# Nanobody swaps against a Roseibium SH3 domain-containing protein

Target, an SH3 domain-containing protein from Roseibium: MIWSFSKRFGVGIGMAAIAALPLHAQLLTVPVMEHATEDWDTCGQGQVYGLKSDGDGFLAVRTGPGSQFDKIDEVYNNDKVFLFDQHGDWFGVLYGVQEIDCGPINGSKPAVRPGAKAGWVHRDWVRVIAG

Starting nanobody, numbered sequentially along the chain: QVQLQESGGGLVQPGGSLRLSCAASGDTNNIYAVGWYRQAPGHQRELVAVKKLLRKPEYTESVKGRFTISRDNARKMVYLQMNSLKPEDTAVYYCNAGIWRVIGGRRYDYDYWGQGTQVTVSS

Computed backbone of the complex, before any changes:
Amino acid sequence: MIWSFSKRFGVGIGMAAIAALPLHAQLLTVPVMEHATEDWDTCGQGQVYGLKSDGDGFLAVRTGPGSQFDKIDEVYNNDKVFLFDQHGDWFGVLYGVQEIDCGPINGSKPAVRPGAKAGWVHRDWVRVIAG
Amino acid sequence: QVQLQESGGGLVQPGGSLRLSCAASGDTNNIYAVGWYRQAPGHQRELVAVKKLLRKPEYTESVKGRFTISRDNARKMVYLQMNSLKPEDTAVYYCNAGIWRVIGGRRYDYDYWGQGTQVTVSS
């Protein structure tokens, strides 16, 4: 990350600040939170499953825990998701990576991991393998 | 279906320690809670410790600070470490798992129980 205030440009900023943001960073309406669980791992492992080939064929990833929130991505059968949060029938997940560090942590904070994307998916299409 | 088998119970002196184990087998996907309950003669079964998905463990007040629930997902094991045991902890201890299934677009919750393991703390 460069802290380069190169110029007013205006611009730069967007681009310089980018180093921390732009790798598939998507602002969520409801952040996926990681919660302290004492000595337990803060996340569980899930797998997308059960999507029918004659339906949409994907599971929507949304900006918040509900079908009223914007869809920002798609995941497919057998994709790995890591469960950090839960509201109602929706899991807050990190995804797009093969492995993830699951804590433990103190307190609660937004779940962020290098290379991982974040969003909300409906729990009916997620098989929880480790939680 | 899911089968649970407890082990690790026994006779121990007051102040001693035991570690209970619960081996899970079968289709153990979609666990929303695992826990330990106990039942002493003449009493109803009571919650001892529970770990719900993505939540911190909860304990009944009389064991808080002395008992610790833990889990090894790779081995499909749930444990209860019991320290500073007291005669009033004498009971049969049962492992419990809450699991959900989605059938026809509806969620159904099921509880599974082990057969229990006796813990006796001699007075």

All structures and binding effects here are computed predictions that have not been tested by experiment.

## Design 1: L53Y

Next to the starting nanobody, the L53Y variant is predicted to bind far worse. The binder's L53, in CDR2, rests against target F91, whereas the tyrosine variant cannot be placed reliably on the target. A larger ring with a polar hydroxyl may fit this hydrophobic contact poorly.

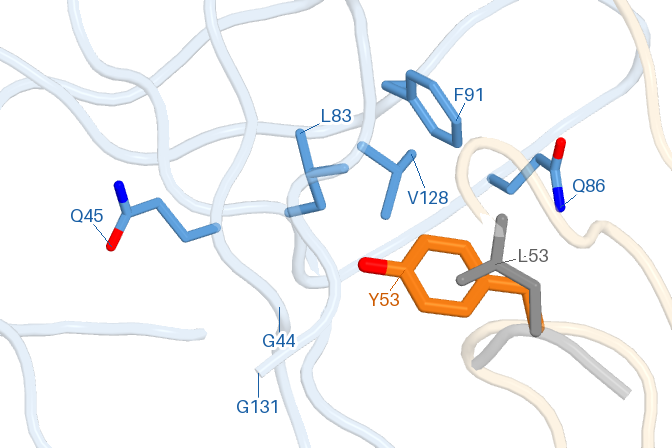
L53Y near target L83, F91 and V128, with the old side chain gray, the new one orange and target residues blue. Dashes in these pictures mark polar contacts in a single prediction; the discussion ignores those that don't recur across predictions.

## Design 2: N30R, R55Y, G105L

With N30R, R55Y and G105L, modeled association is strongly disfavored relative to the starting nanobody. Originally, binder N30 (CDR1) hydrogen-bonds to the backbone of target V128 through both its main chain and side chain. Binder R55 (CDR2) bonds to the backbone of target Q86, and binder G105 (CDR3) grazes target D124. The variant has no dependable binding geometry, and no single swap can be blamed.

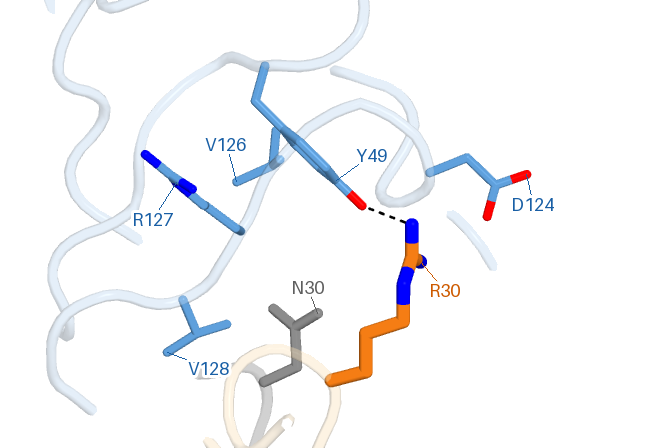
N30R beside target V126, R127 and V128.

## Design 3: L54F

For this binder, L54F is expected to hinder binding severely. The binder's L54, in CDR2, nestles against target C43 and the strand from L83 to Q86. With phenylalanine, the model settles on no convincing complex. Both side chains are hydrophobic, which suggests that size or shape matters here.

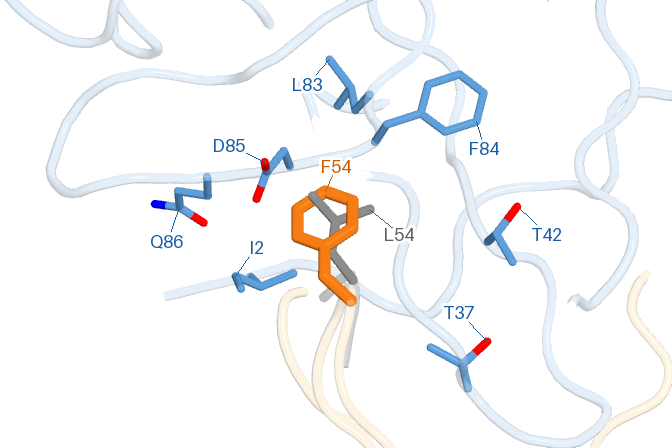
L54F beside target L83, F84, D85 and Q86.

## Design 4: N29D

N29D is likely beneficial for binding, relative to the starting nanobody. Binder position 29, in CDR1, lies against target R127 before and after the swap. Aspartate keeps the shape of asparagine and adds a negative charge that plausibly complements the arginine, although no salt bridge appears in this model. The N29D variant becomes the current lead.

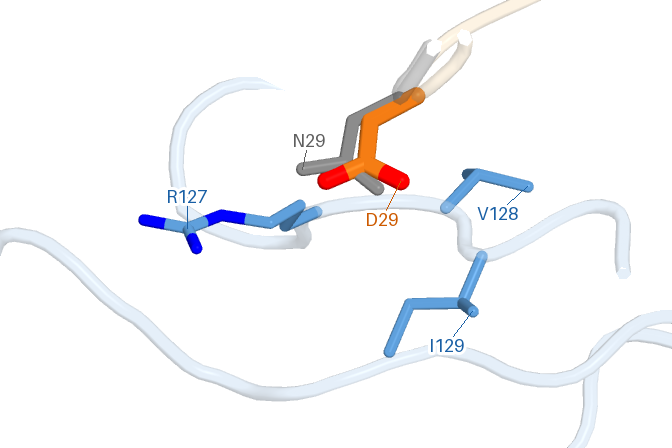
N29D near target R127, V128 and I129.

## Design 5: D29S, L54F, V102R

The variant with D29S, L54F and V102R should bind less tightly than the current lead. Binder S29 still meets target R127, but without a charge. Binder F54 loses target C43 and picks up Q86 and F91. In CDR3, binder V102 touches target D124; arginine keeps that contact, bonds to the D124 backbone and reaches target W125. These additions evidently do not offset the combination's costs.

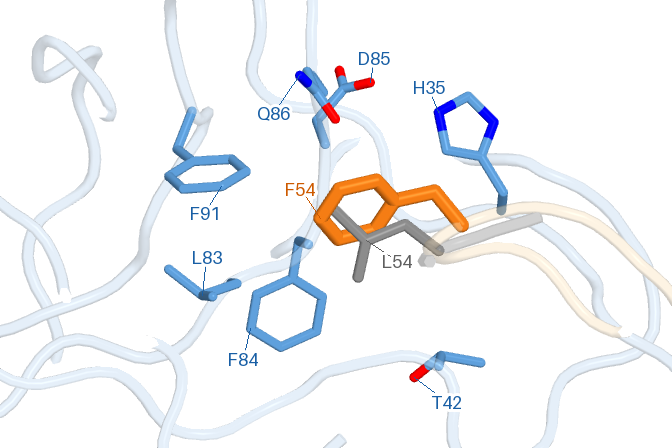
L54F among target L83, F84, Q86 and F91.

## Design 6: K56H

Next to the current lead, the K56H variant is predicted to bind worse. The binder's K56, in CDR2, leans on target T37, and histidine touches both T37 and E38. The contacts alone do not explain the decline, though losing a positive charge near this acidic loop may contribute.

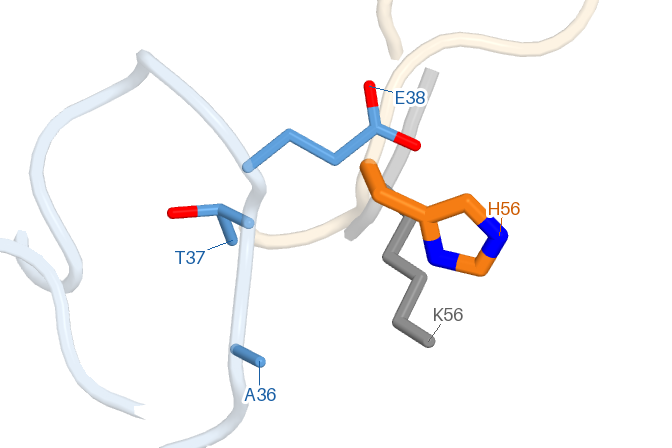
K56H beside target A36, T37 and E38.

## Design 7: N30T

For the binder carrying N30T, computed association is much less favorable than for the current lead. Binder N30 hydrogen-bonds to the backbone of target V128, while the threonine variant yields no trustworthy pose. Threonine branches close to the main chain and may distort the loop that presents these bonds.

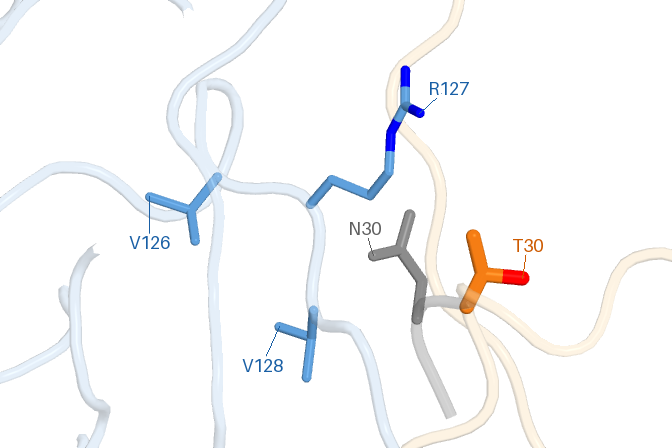
N30T overlaid on the lead's pose, near target V126, R127 and V128.

## Design 8: L54F

For the current lead, L54F is predicted to hinder binding. This time, with D29 in the binder, a pose is available. As in design 5, the ring keeps target L83, F84 and D85 and trades C43 for Q86 and F91. Meanwhile, binder L53 loses its contact with target F91, so the ring may be crowding out its neighbor.

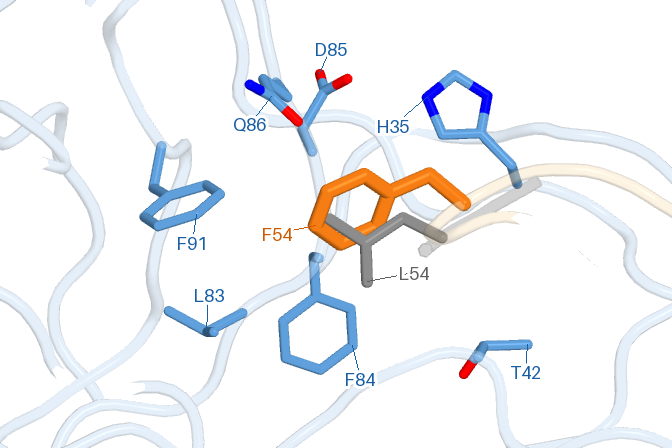
L54F near target L83, F84, D85, Q86 and F91.

## Design 9: D29Y, L54P, K56Q

Together, D29Y, L54P and K56Q are likely very detrimental to binding, relative to the current lead. They remove the binder's acid beside target R127, its leucine against target C43 and L83 to D85, and its lysine at target T37. The resulting complex is too uncertain to show which loss matters most.

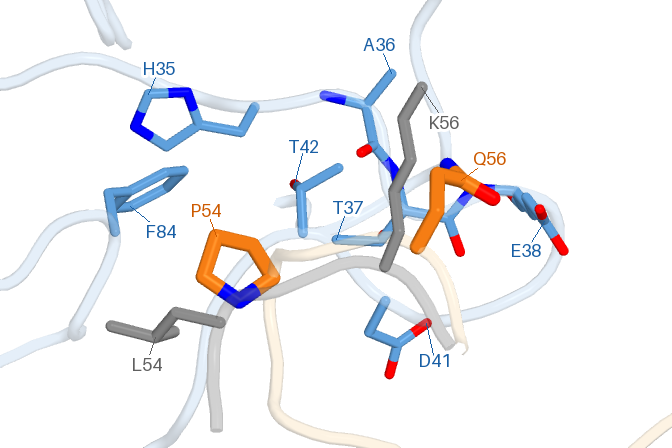
L54P and K56Q overlaid on the lead's pose, near target T37, E38, T42 and F84.

## Design 10: N30Y, R55G, G105Q

The variant with N30Y, R55G and G105Q should bind far less tightly than the current lead. Binder Y30 lies against target R127 and loses the hydrogen bonds to V128. Binder R55 only skims target H35, T37 and Q86, and glycine skims just T37. Binder Q105 contacts target W125, where glycine grazed D124.

Elsewhere, binder L53 gains target V128 and binder R107 forms a salt bridge with target D89. However, binder P57, I69 and W100 lose interactions with target E38, W40 and V128, respectively. The missing V128 bonds are a plausible cause, but are not isolated here.

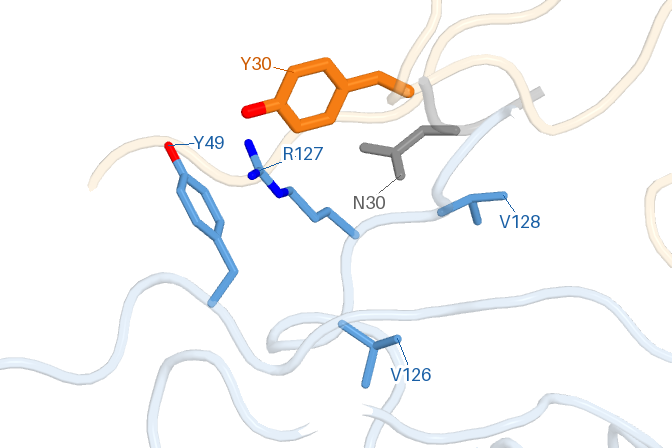
N30Y beside target Y49, R127 and V128.

## Design 11: N30G, W100Y, V102P

Next to the current lead, the variant with N30G, W100Y and V102P is predicted to bind about equally well. Binder G30 retains the main-chain bond to target V128. In CDR3, binder W100 contacts target F91 and V128; tyrosine keeps V128, drops F91 and bonds to the V126 backbone. Binder P102 adds target R127 to the D124 contact. Binder D29 also bonds to the backbone of target A130, and binder R107 forms salt bridges with target D89 and D124.

These gains may mask a cost. Still, glycine's tolerance suggests that main-chain pairing matters more than the side-chain bond at binder position 30. The lead is unchanged.

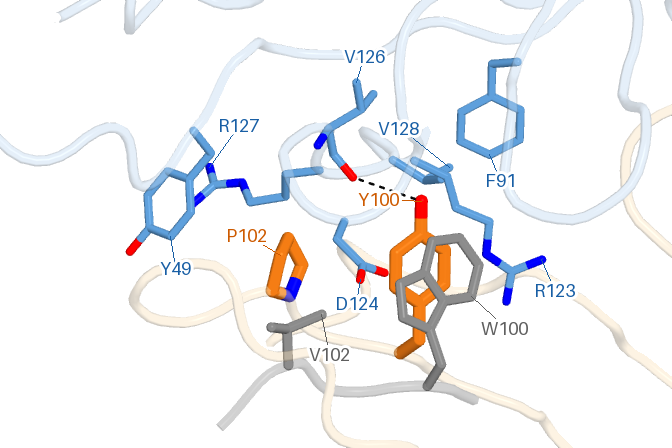
W100Y and V102P near target F91, D124, V126, R127 and V128.

## Design 12: R55S, G98E, W100Y

With R55S, G98E and W100Y, modeled association is favored over the current lead. Binder S55 brushes only target T37, where arginine made light contacts. Binder position 98, in CDR3, has no consistent target contact as either glycine or glutamate. Binder Y100 leaves the tryptophan's partners, target F91 and V128, to lie against R123 and hydrogen-bond to D124.

Binder D29 gains target I129 and a bond to the A130 backbone, and binder N30 gains target R127. Binder I69 loses its backbone bond to target W40. Binder R107 no longer sits against target R123, which may relieve repulsion between their positive charges. No swap earns the credit alone, and all three carry forward in the new lead.

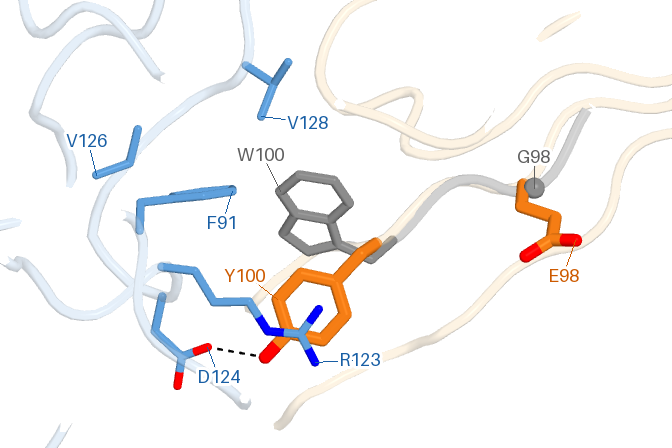
W100Y and G98E with target F91, R123, D124 and V128.

## Design 13: Y100N

For this binder, Y100N is predicted to be roughly binding-neutral. Asparagine barely reaches target R123 and lacks the tyrosine's bond to D124. Binder D29 exchanges target I129 and A130 for a salt bridge with R127, binder I69 regains its bond to target W40, and binder R107 again approaches target R123. An aromatic ring therefore seems dispensable at binder position 100. The lead keeps Y100.

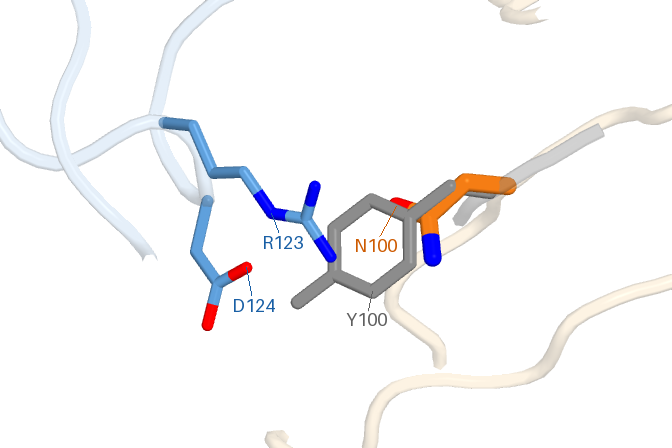
Y100N beside target R123 and D124.

## Design 14: L54P

L54P is likely highly detrimental to binding, relative to the current lead. Binder L54 covers target C43, L83, F84 and D85, whereas the proline variant finds no reliable placement. Proline has less reach and restricts the backbone, and either could disrupt this CDR2 contact.

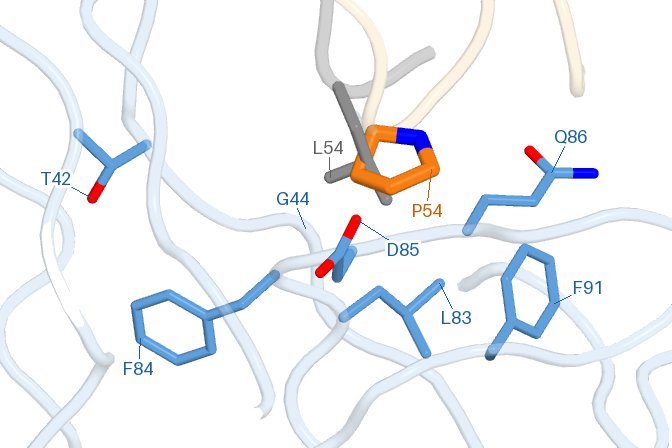
L54P overlaid near target L83, F84, D85 and F91.

## Design 15: I31V, Y32W, L54H

The variant with I31V, Y32W and L54H should bind much less tightly than the current lead. In the lead's CDR1, I31 grazes target V128 and Y32 lies against target F91, R123 and V128. The variant's pose is unresolved. Enlarging binder Y32 or putting a polar ring in place of binder L54 could each disturb the fit.

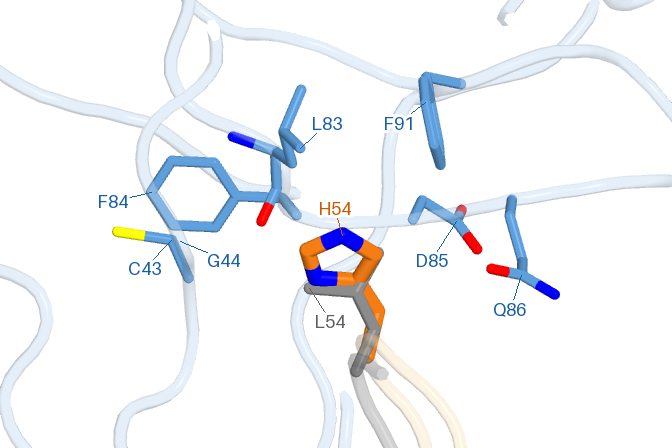
L54H near target C43, L83, F84 and D85.

## Design 16: K51V, S55Y, V102I

Next to the current lead, the variant with K51V, S55Y and V102I is predicted to bind far worse. In the lead, binder K51 (CDR2) rests on target W40, binder S55 brushes target T37, and binder V102 meets target D124. No credible complex emerges for the variant. Valine may be too short to reach target W40, but the swaps cannot be separated.

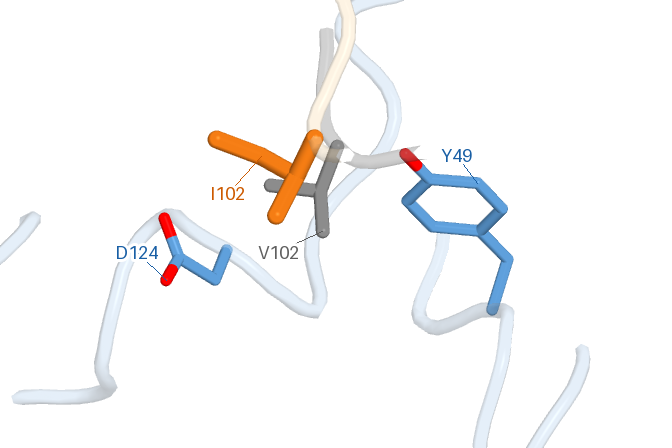
V102I near target Y49 and D124.

## The final design

Design 12 is the best overall, carrying N29D, R55S, G98E and W100Y. Its interface is modeled with confidence, and it is predicted to bind far better than the starting nanobody.

Final sequence: QVQLQESGGGLVQPGGSLRLSCAASGDTDNIYAVGWYRQAPGHQRELVAVKKLLSKPEYTESVKGRFTISRDNARKMVYLQMNSLKPEDTAVYYCNAEIYRVIGGRRYDYDYWGQGTQVTVSS

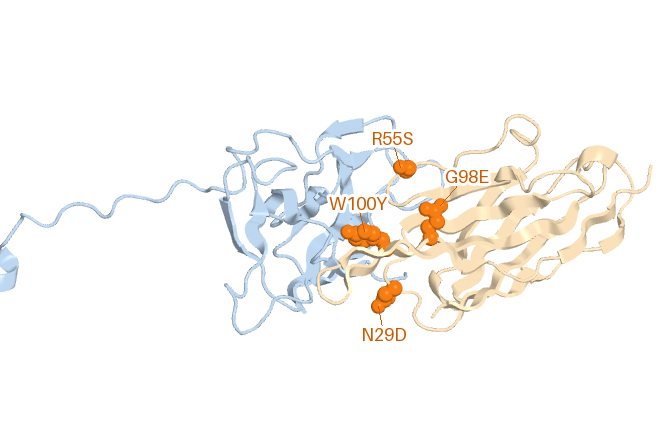
The final complex, with the target pale blue, the binder pale orange and side chains that differ from the start as orange spheres.

## What this target wants

The predictions favor a CDR1 that pairs with the target's C-terminal segment: an aspartate at binder position 29 beside target R127, and a main-chain bond from binder position 30 to target V128. Asparagine suits position 30, and glycine is tolerated alongside other swaps. Threonine is strongly disfavored, as are the combinations containing arginine or tyrosine there.

In CDR2, the models favor leucines at binder positions 53 and 54, covering target F91 and V128 and the patch formed by C43 and L83 to D85. Tyrosine at 53 and phenylalanine or proline at 54 are best avoided. Lysine is preferred to histidine at binder position 56. The final model also has binder K51, P57 and framework I69 and R71 around target W40, and binder Y32 against target F91, R123 and V128, though none is tested alone.

CDR3 appears more permissive, with tyrosine and asparagine performing similarly at binder position 100. In the final model, binder R107 forms salt bridges with target D89 and D124. Overall, the predictions favor preserving backbone pairing and close leucine fits while matching nearby charges, and extra contacts alone do not ensure a gain.